# An antibody Fv against an actinomycete DUF3052 protein

The starting design was an antibody Fv that sat across two helical stretches and the C-terminal region of a DUF3052 domain-containing protein from Actinomycetes. Every structure and every effect on binding described here was computed, not measured.

Target sequence: MDDPPADADIVDRAVTADVVLSFVTAAAQVPDRIAGNADTIFPASALWILWPRKATGHVSDVDENLIRETALGLGLVDVKVAAVDDDWSGLKLVWRKENRHR

Starting Fv: VH: EVQLVESGGGLVQPGGSLRLSCAASGYTFSSYFMNWVRQAPGKGLEWVGDIYISTGFINYNQNFKDRFTISRDKSKNTAYLQMNSLRAEDTAVYYCARNKSPYKPFLGMGYWGQGTLVTVSS VL: DIQMTQSPSSLSASVGDRVTITCRASESITFEDYKFLNWFQQKPGKAPKLLIYSASKLQSGVPSRFSGSGSGTDFTLTISSLQPEDFATYYCHQAYAFPRAFGQGTKVEIK

Computed backbone of the complex, before any changes:
């Protein structure tokens, strides 16, 4: 079980790294952040989508299923969910194996 | 109401080029994927590729990647299919089609244009 | 790439008949409970129309005589009582992998 790196660079766009983190606070951001980072993490890197934890009282229209469904439709798959800290949940996304050639 | 209107089809010689347009209205253009699908006369449907309008993220069918380019102009609510080095087998009706959902791209293509005919003939 | 094969390629039927069309994917197009299979109807000279999404869910405005089922690699479209407006070509479509792909189509003709 791997968590997001504690000292990973936090970006709202693609970077050359093993892991990209992207914070979202609204449902409308989710397709943009996944599609916007898909090429950067191809074929074997990971994208963590982070959203406010509802369990700690935060309010947003983002949830795990929304992120998962968007990712699946884009050829990605979630491989881990984690509470990143008190304020953020995270879902780790990677390209599905069958989509790692194009 | 969602409307998609293809244009730019016509007769072209082998080796030629043609740019198709898909004018979209009745919804937030940037929020959805747009697909290009073609159909040769008397044949089935063939997926050419798609584009997520907001970011420009594109997926191609590999059969077309070398000769066809998908693009869009967000200010004109228009998607494009640039076709180069055309061959007789590219003769088809070309459709644009928008995905049903902005969040669940796998739910299929819920809205289609009327199609535009491309004829490649010497 | 995932190949989508429909059976039969064509059929003749009468109004009122029950019609069954099958679609087979060359590899599984399901993930957990998600089914990445859609069905389209196309009449001559017209654009395709989405009928069924997620294998079994009816698109808005589609009559209840249409139904879909299946999982994994094997999927079925059923028309429980064929109507005159249902004579068309039907395509399955996978949205699991890139490239997306359609089956070759099944033409339903009047007997």
């Amino acid at each position: 079980m791997d968590d997001p790196p504690a000292d990973a660079d936090i970006v709202d766009r693609a970077v050359t790294a093993d892991v990209v983190l992207s914070f979202v606070t609204a449902a409308a951001q989710v397709p943009d952040r996944i599609a916007g980072n898909a090429d950067t993490i191809f074929p074997a890197s990971a994208l963590w989508i982070l959203w406010p934890r509802k369990a700690t009282g935060h309010v947003s229209d983002v949830d795990e299923n929304l992120i998962r469904e968007t990712a699946l439709g884009l050829g990605l798959v979630d491989v881990k969910v984690a509470a990143v800290d008190d304020d953020w949940s995270g879902l780790k996304l990677v390209w599905r194996k069958e989509n790692r050639h194009r | 109401e969602v409307q998609l209107v293809e244009s730019g089809g016509g007769l072209v010689q082998p080796g030629g080029s043609l740019r198709l347009s898909c004018a979209a209205s009745g919804y937030t253009f940037s929020s959805y994927f747009m697909n290009w699908v073609r159909q040769a006369p008397g044949k089935g449907l063939e997926w050419v590729g798609d584009i997520y309008i907001s970011t420009g993220f594109i997926n191609y069918n590999q059969n077309f990647k070398d000769r066809f380019t998908i693009s869009r102009d967000k200010s004109k609510n228009t998607a494009y299919l640039q076709m180069n080095s055309l061959r007789a087998e590219d003769t088809a009706v070309y459709y644009c089609a928008r995905n049903k959902s902005p969040y669940k791209p796998f739910l299929g293509m819920g809205y289609w244009g009327q199609g535009t005919l491309v004829t490649v003939s010497s | 790439d995932i190949q989508m094969t429909q059976s039969p390629s064509s059929l003749s039927a009468s109004v009122g008949d029950r019609v069954t069309i099958t679609c087979r994917a060359s590899e599984s197009i399901t993930f957990e409970d998600y089914k990445f299979l859609n069905w389209f109807q196309q009449k001559p000279g017209k654009a395709p129309k989405l009928l069924i999404y997620s294998a079994s869910k009816l698109q808005s405005g589609v009559p209840s005589r249409f139904s879909g089922s299946g999982s994994g690699t094997d999927f079925t479209l059923t028309i429980s009582s064929l109507q005159p407006e249902d004579f068309a070509t039907y395509y399955c479509h996978q949205a699991y992998a890139f490239p997306r792909a359609f089956g070759q189509g099944t033409k339903v003709e009047i007997k």

Binder residues carry H: or L: for the heavy or light chain, and target residues have no prefix. Numbering is sequential along each chain.

CDR-H2 covered the helix around Asp32, hydrogen bonding to it through H:Tyr52 and H:Ser54, while H:Phe57 lay against Ala35, Ala38, Asp39 and Trp95. CDR-H3 followed the helix from Leu66 to Leu74, where H:Lys104 formed a salt bridge with Glu69. The aromatic residues of CDR-L1 gathered around Leu72, and CDR-L3 reached Arg96, Glu98 and Asn99. Each step modified the best design so far, called the reference.

## The surface around Leu72 and Gly73

Step 1, L:F31Y/L:E32K, was predicted to bind better and became the reference. L:Tyr31 kept the phenylalanine's contacts with Leu72 and Val77. L:Glu32 had no consistent partner, and the lysine replacing it sat near the similarly charged Arg68. These contacts did not explain the gain, and neither change was tested alone.

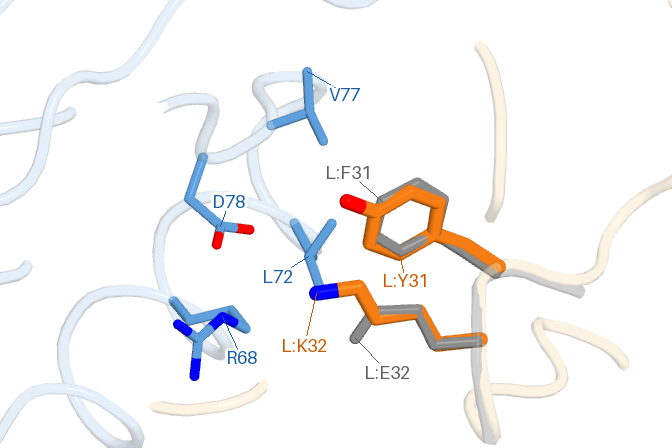
L:F31Y/L:E32K beside Arg68, Leu72, Val77 and Asp78, with old side chains in gray, new ones in orange and target residues in blue. Only one of the repeated predictions is pictured each time, with dashes for its possible hydrogen bonds; the discussion ignores those that don't recur across predictions.

In step 2, H:P105S/H:F106L made the modelled interaction much weaker. The proline had rested on Gly73 and Leu74, which serine only grazed, and H:Leu106 touched Leu72 and Gly73 where the phenylalanine had covered Glu69 and Gly73. CDR-H2 also lost contact with Gly36 and Arg102. Glycine leaves a flat patch on a helix that may suit rings, and proline may have stiffened the loop, but either change could have been responsible.

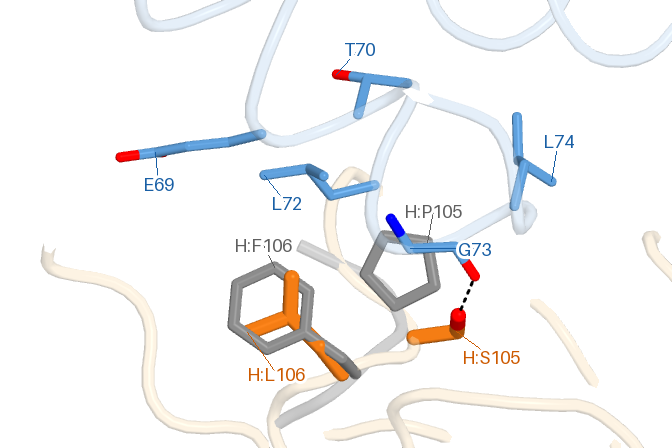
H:P105S/H:F106L with Glu69, Thr70, Leu72, Gly73 and Leu74.

## The Ala38 patch and the light-chain loops

Step 3 introduced H:F57Y/L:Y34F and was predicted to bind far more weakly. H:Tyr57 stayed on Ala38 and Asp39 but lost Ala35, Trp95 and Arg102, and the hydrogen bonds that H:Ile58 and H:Asn59 made to Arg102 in the reference disappeared. L:Phe34 kept the tyrosine's contacts with Arg68, Glu69 and Leu72. The visible disruption was mostly in the heavy chain, although that did not clear the light-chain change.

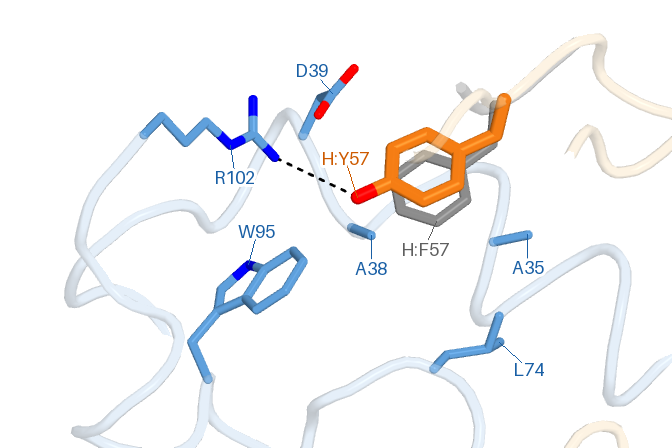
H:F57Y among Ala35, Ala38, Asp39, Trp95 and Arg102.

With L:R100Q in step 4, predicted binding was about the same, and the reference stood. The arginine had hydrogen bonded to the Gly73 backbone, whereas glutamine found no lasting partner. Either that bond was worth little, or new ones between L:Tyr31 and Asp78 made up for it.

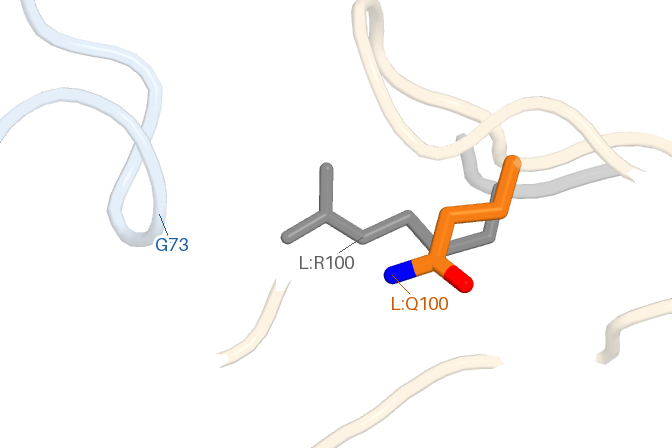
L:R100Q next to Gly73.

Step 5, L:Y34E, was predicted to bind much worse. A ring lying against Arg68, Glu69 and Leu72 gave way to a carboxylate close to Glu69, and H:Tyr103 lost its main-chain hydrogen bond to the Thr70 backbone. Charge repulsion probably compounded the loss of packing.

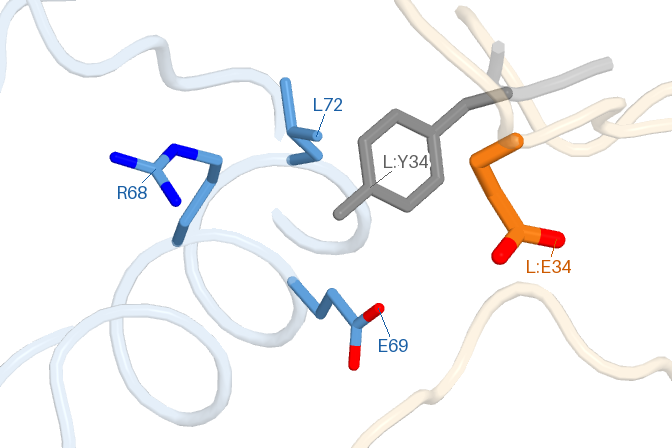
L:Y34E with Arg68, Glu69 and Leu72.

## The Asp32 helix

H:Y52L/H:P102R, in step 6, left the modelled interaction essentially unchanged and was not kept. Leucine retained Pro31 but gave up Ala35 and Asp32, including the hydrogen bond. H:Arg102, replacing a proline that had only brushed Pro31, lay against Ala28 and bonded to its backbone. A gain there may have offset a loss at H:52.

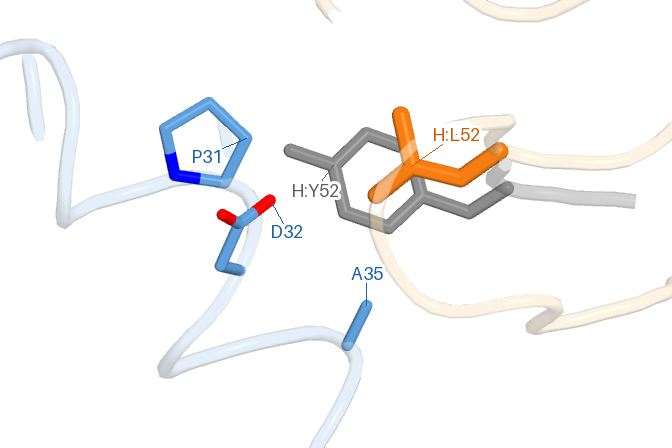
H:Y52L with Pro31, Asp32 and Ala35.

Step 7, H:T55S, was predicted to bind more weakly. Threonine had fitted against Asp32 and Gly36, while serine only skimmed the helix. The hydrogen bond from H:Tyr52 to Asp32 went too, as did contacts with Arg102, suggesting that the threonine's methyl group helped seat the whole loop.

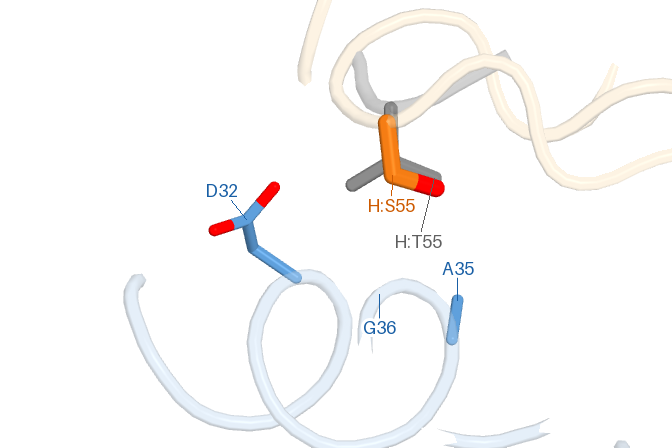
H:T55S beside Asp32, Ala35 and Gly36.

In step 8, H:Y52K weakened the modelled interaction greatly. Lysine still touched Pro31 and Ala35 and replaced the hydrogen bond to Asp32 with a salt bridge, but H:Ile58 and H:Asn59 lost their bonds to Arg102. A flexible, charged side chain is costly to immobilize and strip of water, and the salt bridge may not have repaid that cost.

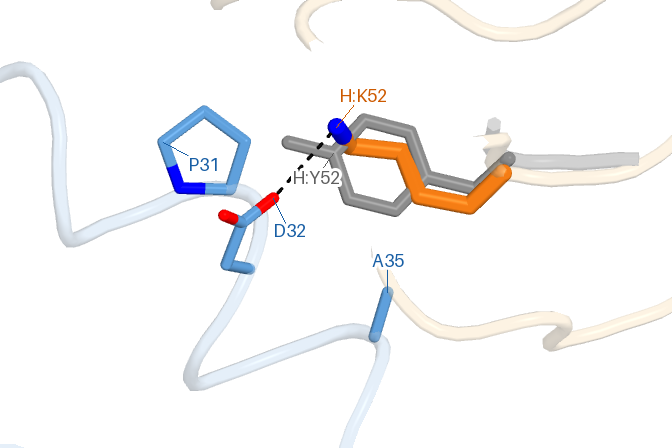
H:Y52K with Pro31, Asp32 and Ala35.

## The helix from Glu69 to Leu74

Step 9, L:Y34H, was predicted to bind worse. Histidine kept Glu69 and Leu72 but no longer reached Arg68, so the smaller, more polar ring probably covered this face less well.

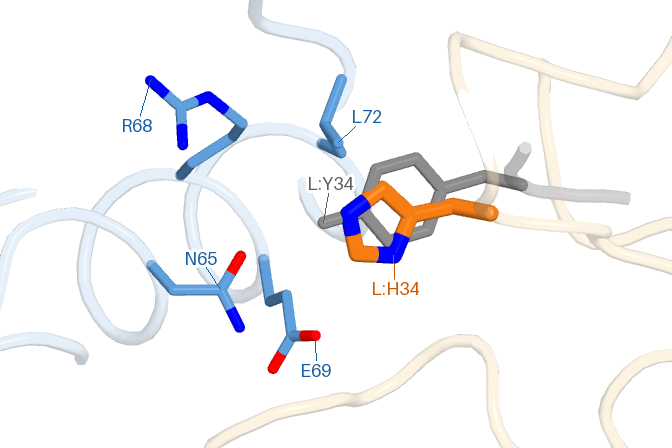
L:Y34H with Asn65, Arg68, Glu69 and Leu72.

Step 10, H:F106Y/L:F36M, was predicted to bind more tightly, and both changes entered the reference. H:Tyr106 preserved the ring's contacts with Glu69 and Gly73 and added a hydrogen bond to Glu69. L:Met36 leaned on Leu72 as the phenylalanine had. A polar bond added without loss of packing was a plausible cause, though the methionine's share could not be separated.

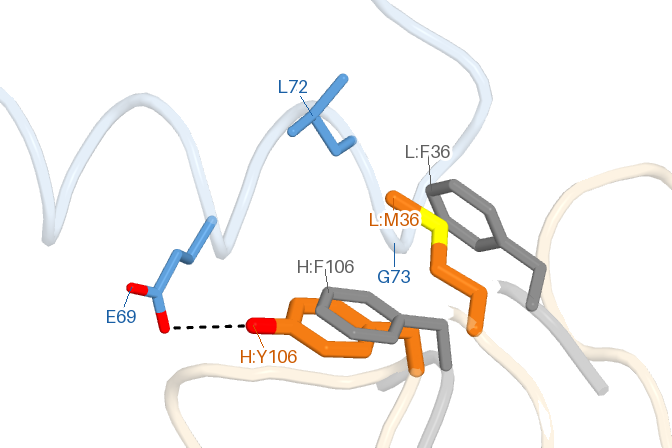
H:F106Y/L:F36M around Glu69, Leu72 and Gly73.

With L:Y34Q in step 11, the modelled interaction got weaker. Glutamine hydrogen bonded to Glu69 but lost Arg68 and Leu72. Together with the glutamate and histidine results, this suggested that broad coverage mattered more here than a polar bond.

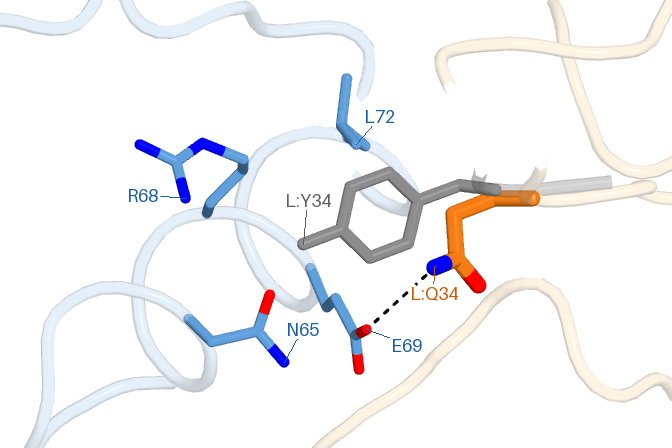
L:Y34Q with Asn65, Arg68, Glu69 and Leu72.

With H:F33L in step 12, the modelled interaction got stronger, and this design became the reference. Leucine touched Leu74 just as phenylalanine had, and the new contacts appeared in the other chain, where Asp78 gained a hydrogen bond from L:Tyr31 and a salt bridge with L:Lys32. The smaller side chain may have let the Fv settle differently, but the local contact offered no explanation.

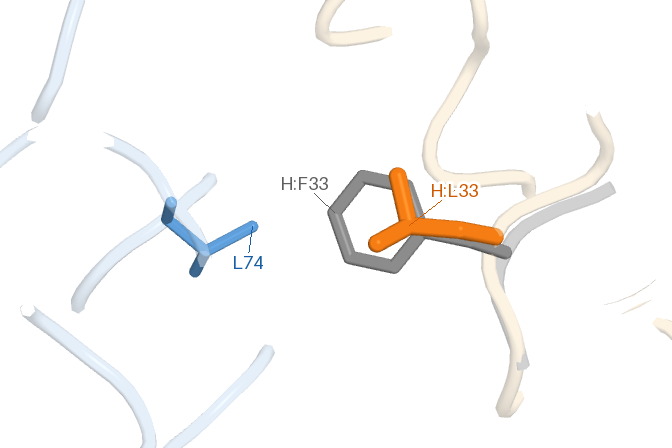
H:F33L next to Leu74.

## The surfaces under CDR-H2 and CDR-H3

Step 13, H:F57Y/H:K104R, was predicted to bind worse. H:Phe57 by now also touched Leu74, a contact the tyrosine lacked. H:Tyr57 hydrogen bonded to Arg102 instead of lying against it, while H:Ile58 lost its backbone bond to that arginine and H:Thr55 left Gly36. H:Arg104 stayed against Glu69 without the lysine's salt bridge.

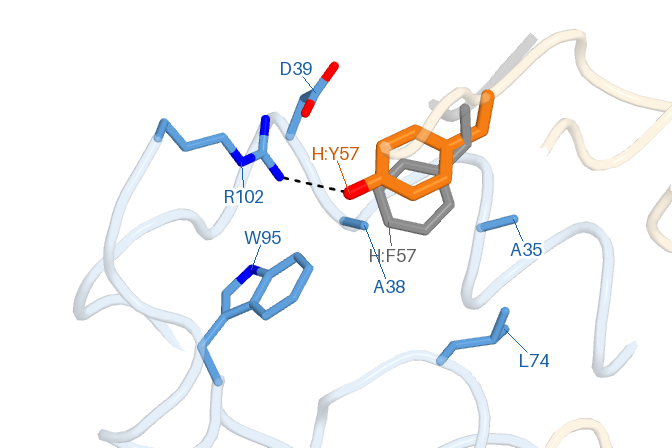
H:F57Y with Ala35, Ala38, Asp39, Leu74, Trp95 and Arg102.

Step 14 made H:F57Y alone, and it was predicted to bind more weakly. The tyrosine held only Ala38 and Asp39, losing Ala35, Leu74, Trp95 and Arg102. The contacts of H:Leu33 with Leu74, H:Thr55 with Gly36 and H:Ile58 with Arg102 also vanished. An added hydroxyl was thus enough to do harm, probably because this largely nonpolar site could not accept it without shifting the loop.

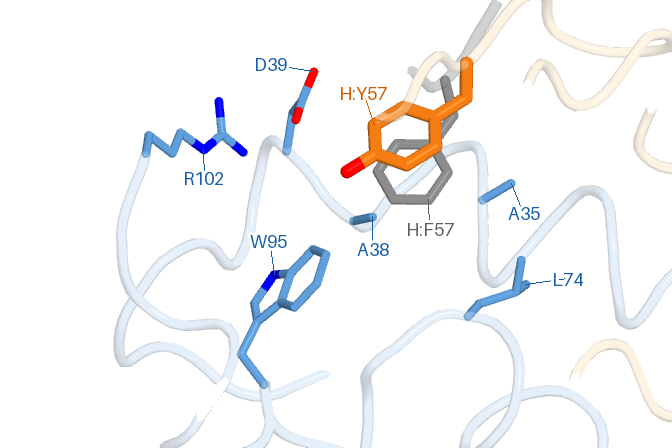
H:F57Y among Ala35, Ala38, Asp39, Leu74, Trp95 and Arg102.

In step 15, H:F57Y/L:D33T weakened the modelled interaction. The tyrosine kept Ala35 this time, but otherwise the same contacts were lost. Neither aspartate nor threonine at L:33 engaged the target consistently, and that change brought no evident rescue.

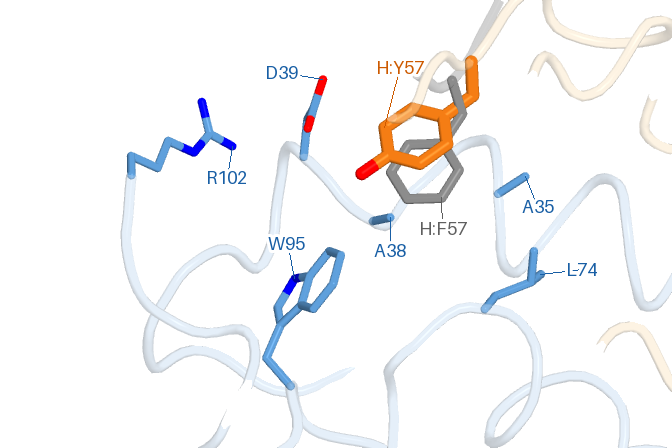
H:F57Y beside Ala35, Ala38, Asp39, Leu74, Trp95 and Arg102.

Step 16 made H:K104R alone, and predicted binding hardly moved, so the lysine stayed. Arginine again touched Glu69 without a salt bridge. That bridge therefore seemed dispensable, which pointed to H:F57Y as the main liability in step 13.

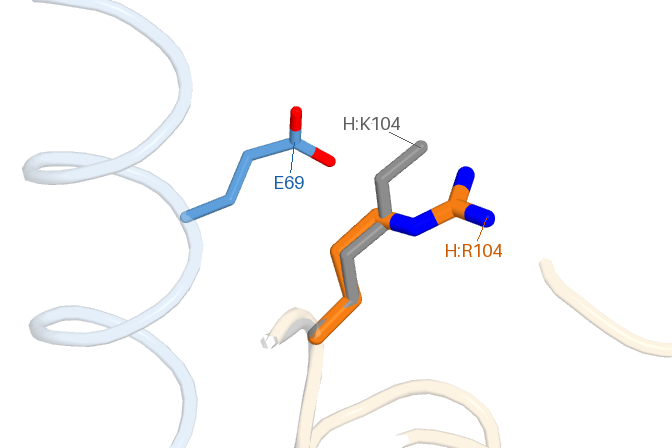
H:K104R next to Glu69.

H:Y103F, in step 17, was predicted to bind about as well as the reference and was not adopted. Phenylalanine kept the contacts with Ala27, Ala28, Pro31 and Leu66 and the backbone hydrogen bonds to Thr70, while L:Tyr34 gained a bond to Asn65. The ring and main chain apparently did the work at H:103, with little help from the hydroxyl.

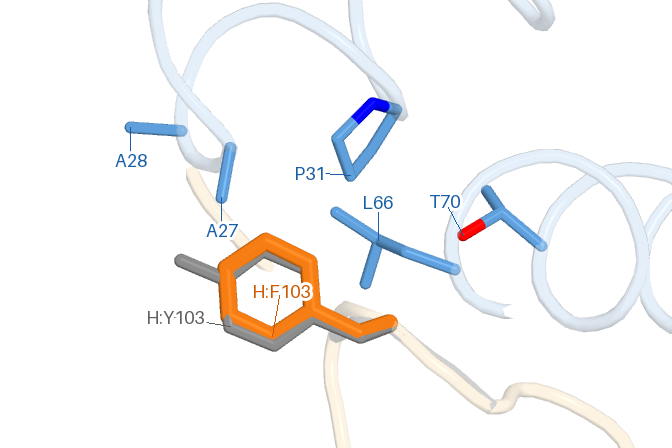
H:Y103F with Ala27, Ala28, Pro31, Leu66 and Thr70.

Step 18, H:F57Y/L:K32R, was predicted to bind worse. H:Tyr57 lost Leu74 and Arg102, and H:Leu33, H:Thr55 and H:Ile58 lost the same contacts as in step 14. L:Arg32 kept the salt bridge to Asp78 and came to rest against the like-charged Arg68. Whatever it contributed was apparently too little to offset the tyrosine.

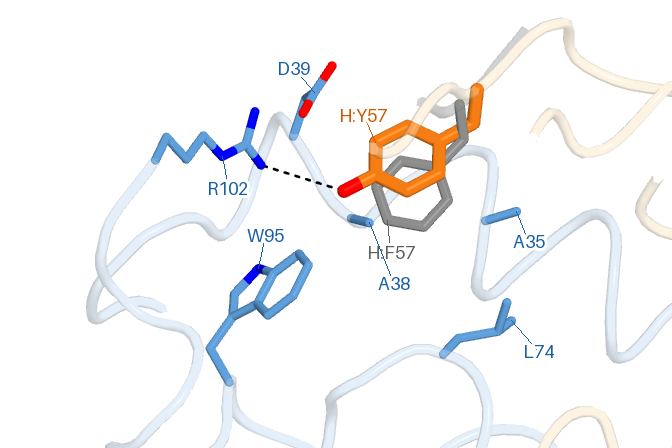
H:F57Y shown with Ala35, Ala38, Asp39, Leu74, Trp95 and Arg102.

## The whole interface

The best design was the reference from step 12, carrying H:F33L/H:F106Y and L:F31Y/L:E32K/L:F36M. It was predicted to bind far better than the start, and its interface was modelled with confidence.

Final Fv: VH: EVQLVESGGGLVQPGGSLRLSCAASGYTFSSYLMNWVRQAPGKGLEWVGDIYISTGFINYNQNFKDRFTISRDKSKNTAYLQMNSLRAEDTAVYYCARNKSPYKPYLGMGYWGQGTLVTVSS VL: DIQMTQSPSSLSASVGDRVTITCRASESITYKDYKMLNWFQQKPGKAPKLLIYSASKLQSGVPSRFSGSGSGTDFTLTISSLQPEDFATYYCHQAYAFPRAFGQGTKVEIK

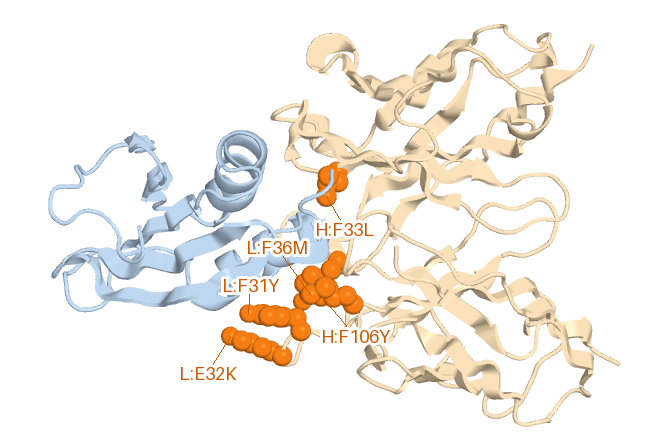
The final complex, with the target in pale blue, the binder in pale orange and side chains that differ from the start as orange spheres.

The predictions favored close, mostly nonpolar coverage of both helices. On the Asp32 side, that meant phenylalanine at H:57, threonine at H:55 and tyrosine at H:52, although leucine there was tolerated alongside H:P102R. Either tyrosine or phenylalanine at H:103 could span the helices. From Glu69 to Leu74, they favored tyrosine at L:34, leucine at H:33, and proline followed by an aromatic ring at H:105 and H:106. H:Tyr106 with L:Met36, and L:Tyr31 with L:Lys32 near Asp78, were supported only as pairs.

The predictions argued against a hydroxyl at H:57, serine at H:55, lysine at H:52, and smaller polar residues at L:34, above all an acid facing Glu69. H:104 and L:100 each tolerated the loss of a polar bond. Overall, a new hydrogen bond or salt bridge looked most useful when the packing around it was preserved.